Editing a minibinder against a bacterial inositol-phosphate phosphatase

The target was a bacterial inositol-phosphate phosphatase, with this sequence: MEESLLCTGFTHENEWMVEENLRHFQNFIRKARAVRRDGSAALDLCYVACRRYDGFWELGLHPWDTAAGYLILKEAGGRVTDFSGNEFKIQFEEILASNGIIHEEMMQVLLSSREIHA

The starting design, a minibinder, had this sequence: HHFFSFSGSSDALRFFNIAARHAAFGLSIMLRDGVIEVDDLKDRFIRLVSRLAEEGFADPGDVDAEEAYREFRSYLDNNEDPDDFLDLFRRR

The predicted pose of the binder on its target:
Amino acid sequence: MEESLLCTGFTHENEWMVEENLRHFQNFIRKARAVRRDGSAALDLCYVACRRYDGFWELGLHPWDTAAGYLILKEAGGRVTDFSGNEFKIQFEEILASNGIIHEEMMQVLLSSREIHA
Amino acid sequence: HHFFSFSGSSDALRFFNIAARHAAFGLSIMLRDGVIEVDDLKDRFIRLVSRLAEEGFADPGDVDAEEAYREFRSYLDNNEDPDDFLDLFRRR
């Protein structure tokens, strides 16, 4: 993952989602070569499909933000899940996408950063 | 002239048009990067649009995928750079 180029974005509808994703962002920027924020999940997913990026994650996207990019990435042989590794469905609040190589490493970072417990 | 001009009722068709523009954008990027060929573009676009309708964005009868492709292809033939789509897809 040290040579990986990752991307994410922030959905400002819920403060807790912003706060959680800031924790994810902090952990990834320490582990990856770079983390980009393009402001478009559709762009980010397509760039993973083109192998311009190695991975993408985000919280709180709507189905119309992810549906096309998700289908494009799946057709390109990419892997798309929630943060726990379940096959992505467009109703999910979490999306994790990669070309497969770093997917498990990204999941481990995301799960460690989700420390909202009772 | 707008990029997609499907008429009809409701938020579902509006959301479909947003998703279809994202599909057009993604295919444009893949074409520019040589990941797909122009000869494959129509079939890939129509397949994506059909999948978007199946995901519940639109009633299939409200969607004319051939017309949508003609509008998308007209856009590409006018030498539009896919990067010009960035502002259309940025979240606000």

Every structure and binding outcome described here came from prediction, and none from measurement.

1. When D33K/L52Y was introduced into the starting design, the predicted complex was far weaker. Binder D33, in helix 1, had formed a salt bridge with target R52, while binder L52, in helix 2, had rested against target A67 and L71. The variant could not be placed reliably. Lysine may have repelled the arginine, or tyrosine may have been too bulky, but the two effects could not be separated. The starting design remained the working design.

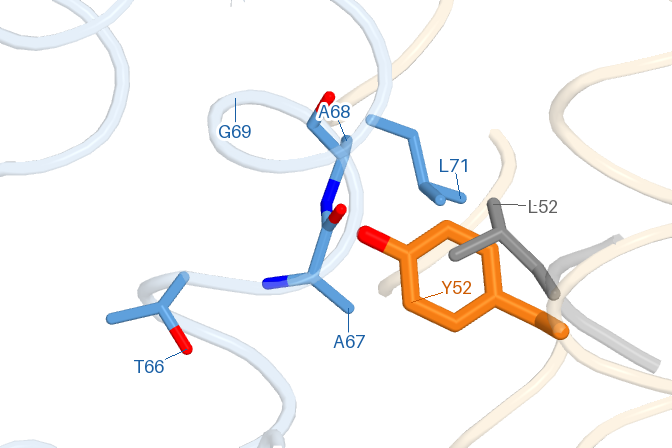
L52Y near target A67, A68 and L71, with the variant laid onto the earlier pose, the old side chain gray, the new one orange and target residues blue. Here and below, any dashes link polar atoms that lie close in one sampled model; some don't hold up in repeat predictions, and the text doesn't count them.

2. Predicted binding under R47Y was preserved. The binder's helix 2 arginine had made a salt bridge with target E75, and the tyrosine lay against that glutamate and hydrogen-bonded to it. A neutral donor apparently served about as well as a charge. With no clear gain, the edit was not kept.

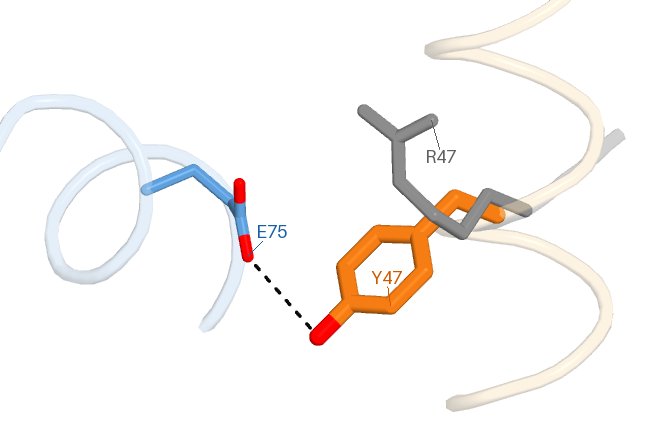
R47Y beside target E75.

3. Carrying A23W, the binder was impaired in predicted binding relative to the working design. The helix 1 alanine had only grazed target A68 and I72, and with tryptophan the modelled arrangement became uncertain. The gap there was probably too narrow for an indole ring. Alanine was retained.

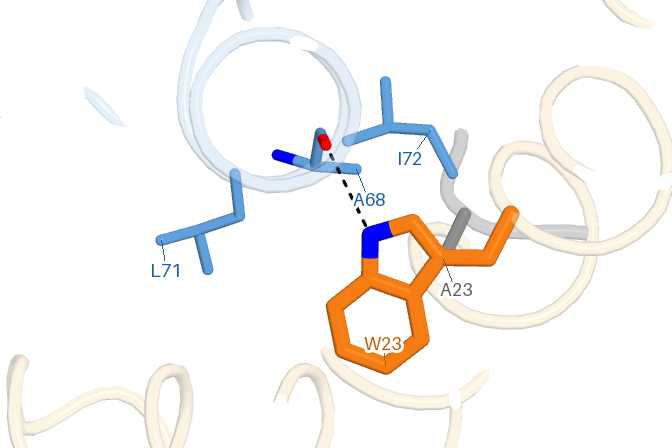
A23W near target A68, L71 and I72.

4. R47N was expected to leave affinity for the target intact. The short asparagine scarcely reached target E75, so the salt bridge from this position disappeared, but binder R51 formed one with E75 instead. Together with variant 2, this suggested that binder R47 was dispensable, perhaps because nearby R44 and R51 could also serve the glutamate. The working design was unchanged.

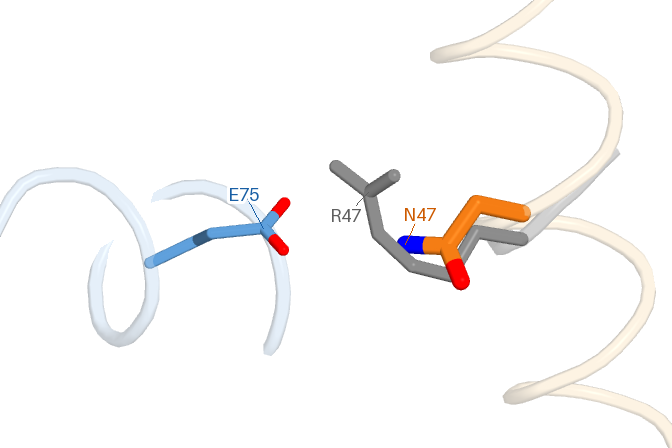
R47N and target E75.

5. F15H made the binder bind better in the prediction. Both phenylalanine and histidine lay against target W64 from helix 1. Farther along, binder I29 gained contact with target C50, while binder D33 and V35 lost it. A smaller, more polar ring may have suited the tryptophan's surroundings, although the contacts did not reveal a clear cause. This variant became the working design.

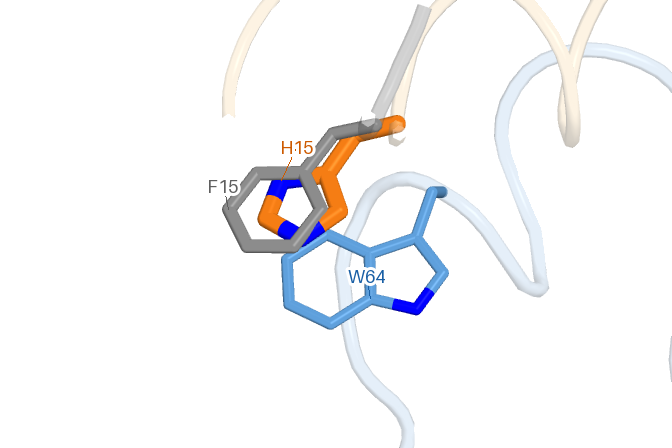
F15H against target W64.

6. With R32H/L52A introduced, the modelled complex was far weaker, and no dependable binding position emerged. Binder R32, in helix 1, had sat near the like charge of target R52, so replacing it might have eased repulsion. Alanine at binder position 52, however, was probably too short to cover target A67 and L71 as leucine had. That loss was the likelier cause, though it was not tested alone. Both edits were dropped.

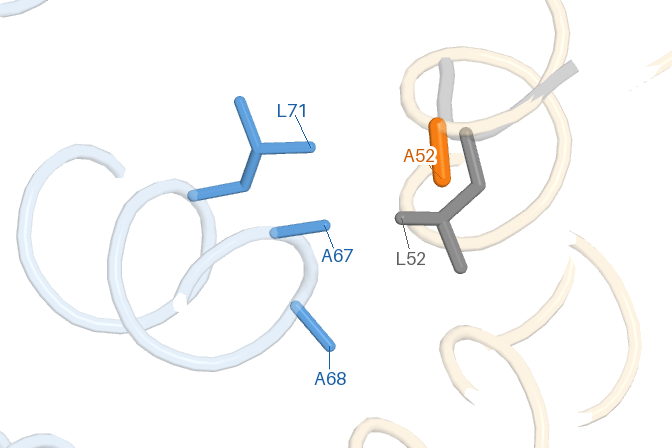
L52A facing target A67, A68 and L71.

7. Under H22N/L27M, predicted binding was improved. Both edits lay in helix 1. Asparagine kept the histidine's contact with target A42 and its hydrogen bond to the backbone of target W64, while the longer methionine settled against target I72, which leucine had only brushed. Binder A19 also gained contact with target W64 and binder M30 with target A49, and binder I29 moved from target C50 to C46. The helix seemed to sit more snugly, though neither edit could be credited alone. Both entered the working design.

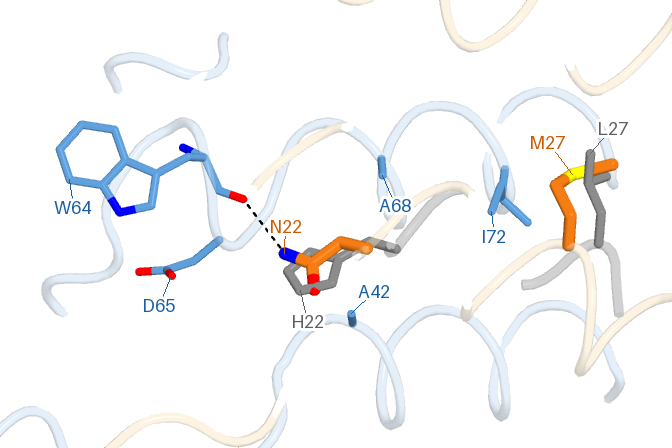
H22N and L27M with target A42, W64, D65, A68 and I72.

8. With H15F/R51M, the binder fell behind the working design in predicted binding. The restored phenylalanine still met target W64, and methionine in helix 2 still met target L71, so the contacts offered little explanation. The decline agreed with the preference for histidine in variant 5, but losing a positive charge near target E75 might also have contributed. Neither edit was kept.

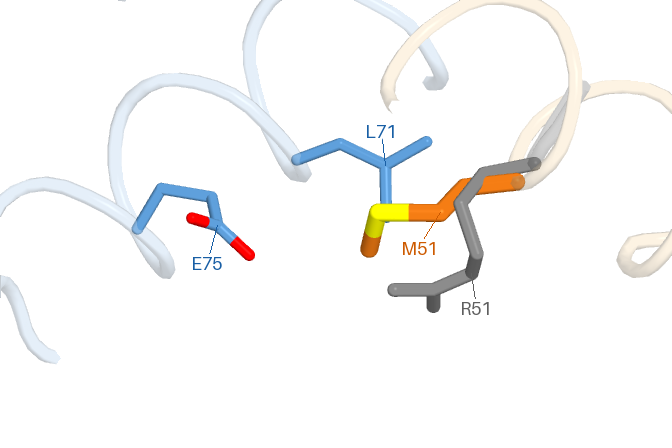
R51M near target L71 and E75.

9. F6A/R91A was expected to leave affinity about where it was. Both binder positions lay in loops and had no lasting contact with the target before or after editing. The backbone hydrogen bond between binder R91 and target G39, seen in the starting design, was no longer a steady feature of the working design. Neither side chain appeared to contribute much, and the edits were set aside.

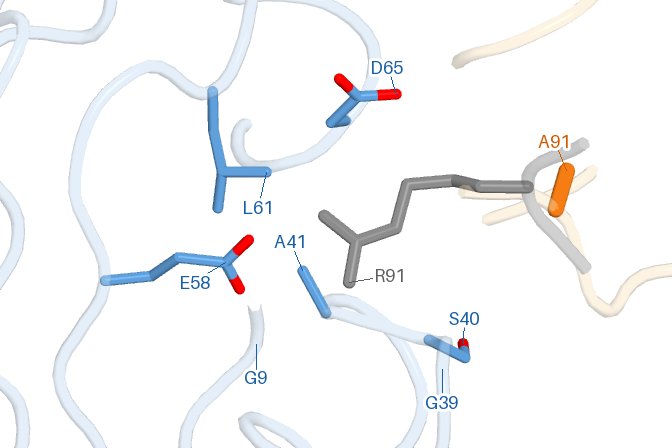
R91A with nearby target residues, including G39, S40 and A41.

10. H2N/L86I made no clear difference to computed binding. Binder position 2, in a loop, formed no stable contact with either side chain. In helix 4, leucine and isoleucine alike only skimmed target L43, so exchanging these similar hydrophobic residues probably altered little. The working design stood.

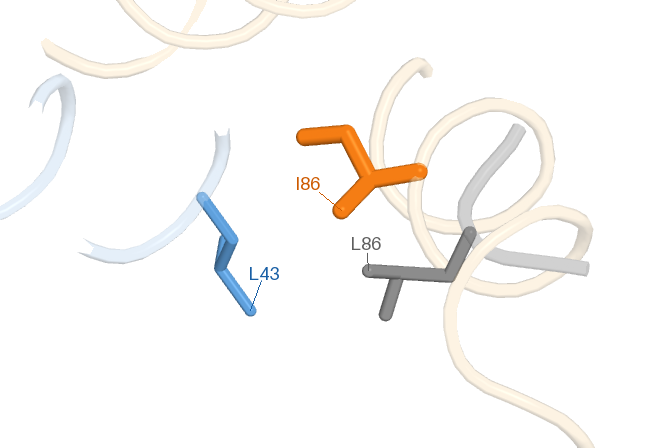
L86I near target L43.

11. When A19G/F57Y was introduced, the predicted complex was much weaker. Glycine in helix 1 gave up the alanine's close contact with target W64, and binder I29 lost target C46. In the loop after helix 2, tyrosine kept the phenylalanine's contacts with target P63, W64, A67 and I90 and added hydrogen bonding to the backbone of P63 and W64. The added bonding did not rescue the pair. Glycine may have loosened the helix, or burying a hydroxyl may have cost more than it returned. Both edits were discarded.

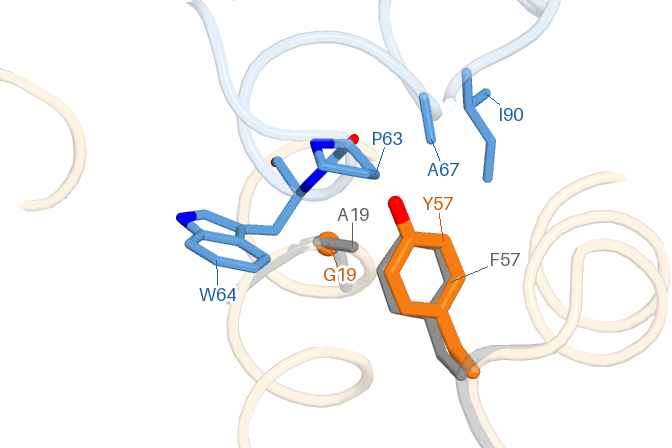
F57Y and A19G with target P63, W64, A67 and I90.

12. Modelled binding under G26F/M30F was impaired. In helix 1, binder G26 had hardly reached target C46 and I72, whereas phenylalanine pressed against both and against A42, L45 and G69. Binder F30 added target C46 to the methionine's partners, A49 and I72. Although binder R51 gained a salt bridge to target E75, binder M27 lost target I72, and binder I29 and R32 both lost their hold on target Y47. The rings may have wedged the helix out of position. The variant was not carried forward.

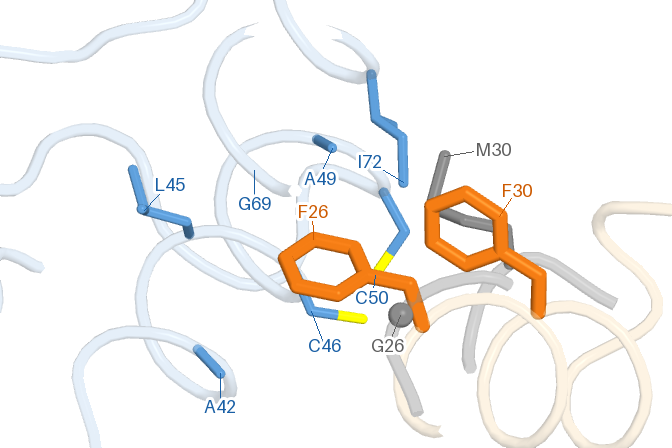
G26F and M30F among target A42, L45, C46, A49, C50, G69 and I72.

13. Carrying F25Y/R90K, the binder was level with the working design in predicted binding. Tyrosine in helix 1 covered target A42 and L43 as phenylalanine had, suggesting room for a hydroxyl. In the terminal loop, lysine lost the hydrogen bond that binder R90 had made to the backbone of target D38, with no evident net cost. Neither edit was adopted.

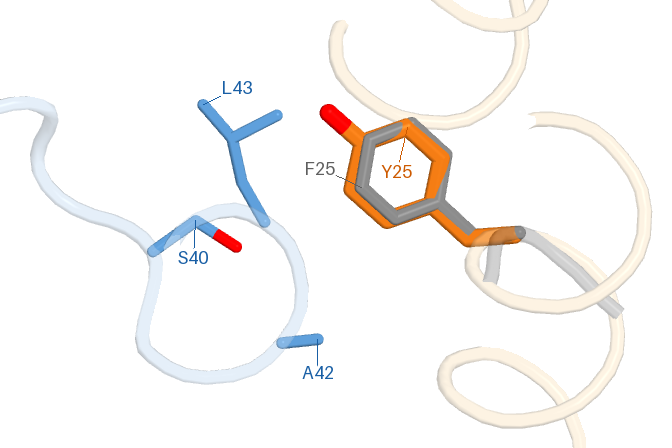
F25Y beside target S40, A42 and L43.

14. F25M/M30F was expected to leave affinity essentially intact. Binder M25 kept the contacts with target A42 and L43, and binder F30 met target C50 as well as A49 and I72. Binder R51 gained a salt bridge to target E75 and binder L52 reached target A68, while binder I29 lost target C46 and binder D33 lost C50. Phenylalanine at position 30 was thus tolerated here, which cast suspicion on G26F, or on the two rings together, in variant 12. The working design was retained.

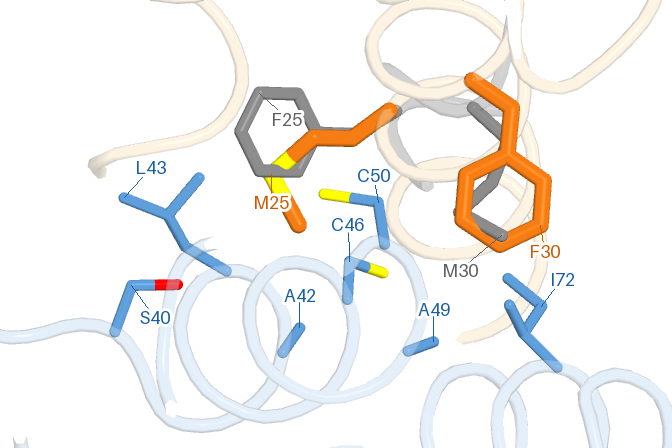
M30F and F25M with target A42, L43, C46, A49, C50 and I72.

15. L48G/F57V made the binder bind far worse in the prediction, leaving its placement unresolved. Binder L48, in helix 2, had covered target L71 and I72, and binder F57 had spanned target P63, W64, A67 and I90. Both edits removed hydrophobic bulk, and glycine might also have destabilized the helix. Their separate costs were unknown, and both were rejected.

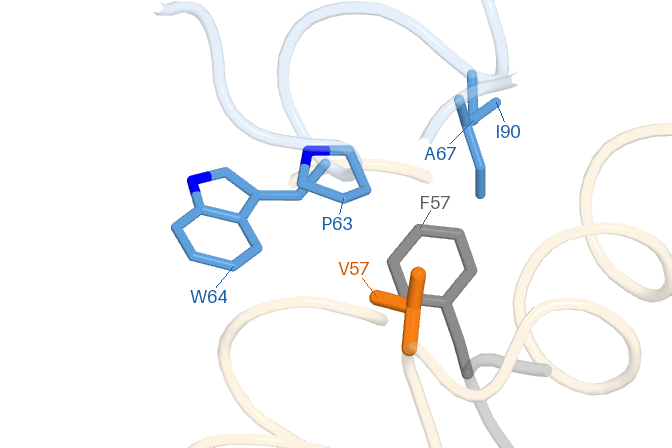
F57V facing target P63, W64, A67 and I90.

16. With A23G/R90P introduced, the computed complex was about as tight as before. Glycine, like alanine, lay just within reach of target A68 and I72. Proline lost the hydrogen bond to the backbone of target D38, while binder I29 lost target C46 and binder R32 lost its hydrogen bond to target Y47. Read with variant 3, this suggested that binder position 23 tolerated shrinking better than a large increase in size. The edits were not kept.

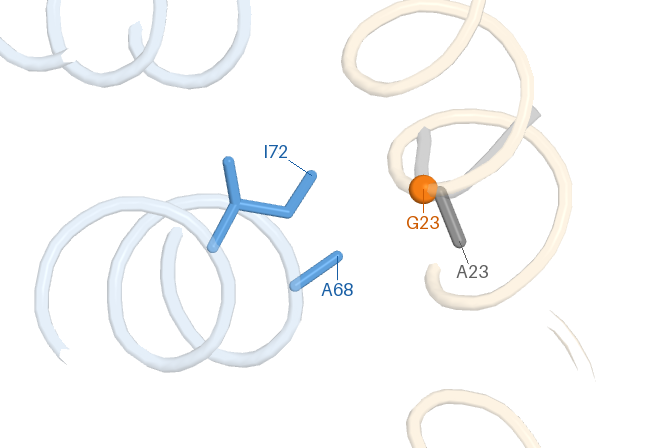
A23G near target A68 and I72.

17. Under F25M/A58I, predicted binding was improved. Methionine again covered target A42 and L43, while binder loop position 58 had no persistent target contact as alanine or isoleucine. Binder L52 gained target A68, as in variant 14, whereas binder I29 lost target C46 and binder R32 lost its hydrogen bond to target Y47. The flexible methionine may have let the helices settle, or isoleucine may have steadied the loop bearing binder F57, but the contacts did not decide the matter. This variant became the working design.

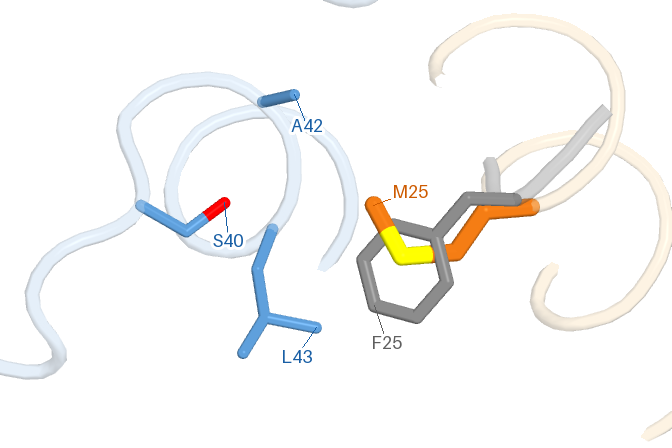
F25M beside target S40, A42 and L43.

18. Bearing D33E/L88S, the binder matched the working design in predicted binding. Glutamate kept the aspartate's contact with target C50 and salt bridge to target R52, and also lay along that arginine. Binder position 88, in helix 4, made no regular target contact in either form, though nearby L86 closed onto target L43. Either acid seemed able to serve at position 33, and the edits were left out.

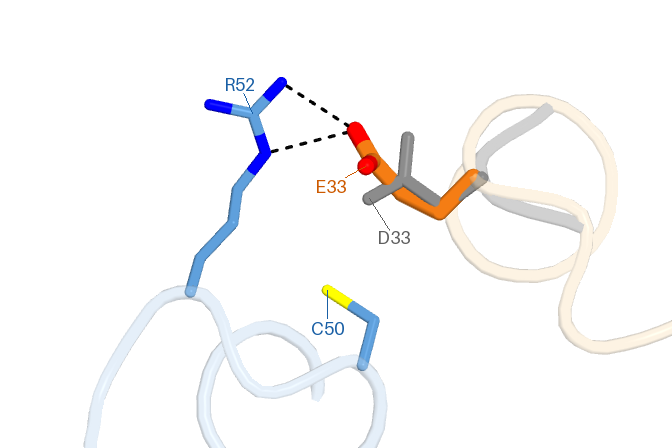
D33E with target C50 and R52.

19. I18T/D33E was expected to lower affinity for the target. Threonine in helix 1 still touched target W64, glutamate kept its contact with target C50 and salt bridge to R52, and binder I29 regained target C46. Since D33E had been tolerated in variant 18, I18T was the likelier cause, plausibly because a smaller, polar side chain covered the tryptophan less well. Neither edit was kept.

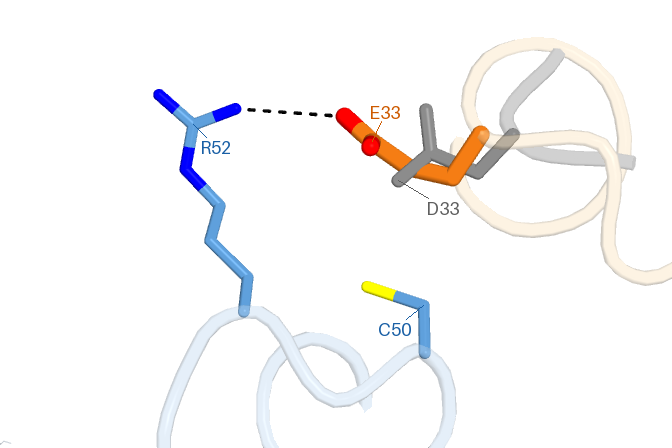
D33E alongside target C50 and R52.

The best design was variant 17, which carried F15H/H22N/F25M/L27M/A58I. It had a confidently modelled interface and was predicted to bind far better than the starting design. Its sequence was: HHFFSFSGSSDALRHFNIAARNAAMGMSIMLRDGVIEVDDLKDRFIRLVSRLAEEGFIDPGDVDAEEAYREFRSYLDNNEDPDDFLDLFRRR

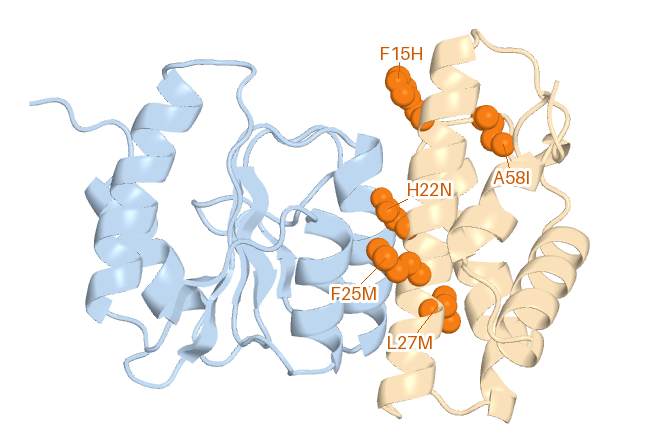
The whole final complex, with the target pale blue, the binder pale orange and side chains that differ from the start shown as orange spheres.

Taken together, the predictions favored a closely fitted, mostly hydrophobic interface. Around target W64, they favored histidine at binder position 15, isoleucine at 18, alanine at 19 and phenylalanine at 57, with asparagine at 22 hydrogen-bonding to the target backbone. Binder L48 and L52 supplied aliphatic cover across target A67, A68, L71 and I72. Binder position 25 accepted methionine or an aromatic ring against target A42 and L43, while binder I29 met target Y47 and binder M30 lay among target C46, A49, C50 and I72. The best design also held M27 and I58, although their individual value was never isolated. For the charged sites, the models favored an acid at binder position 33 opposite target R52 and kept arginines near target E75, of which binder R47 was replaceable.

The predictions disfavored a bulky residue at binder position 23 and, less certainly because the edits came in pairs, a ring at 26, a positive charge at 33, threonine at 18, glycine at 19 or 48, and departures from L52 or F57. Edits near the binder's ends had little predicted effect, and added contacts or hydrogen bonds were no guarantee of tighter predicted binding.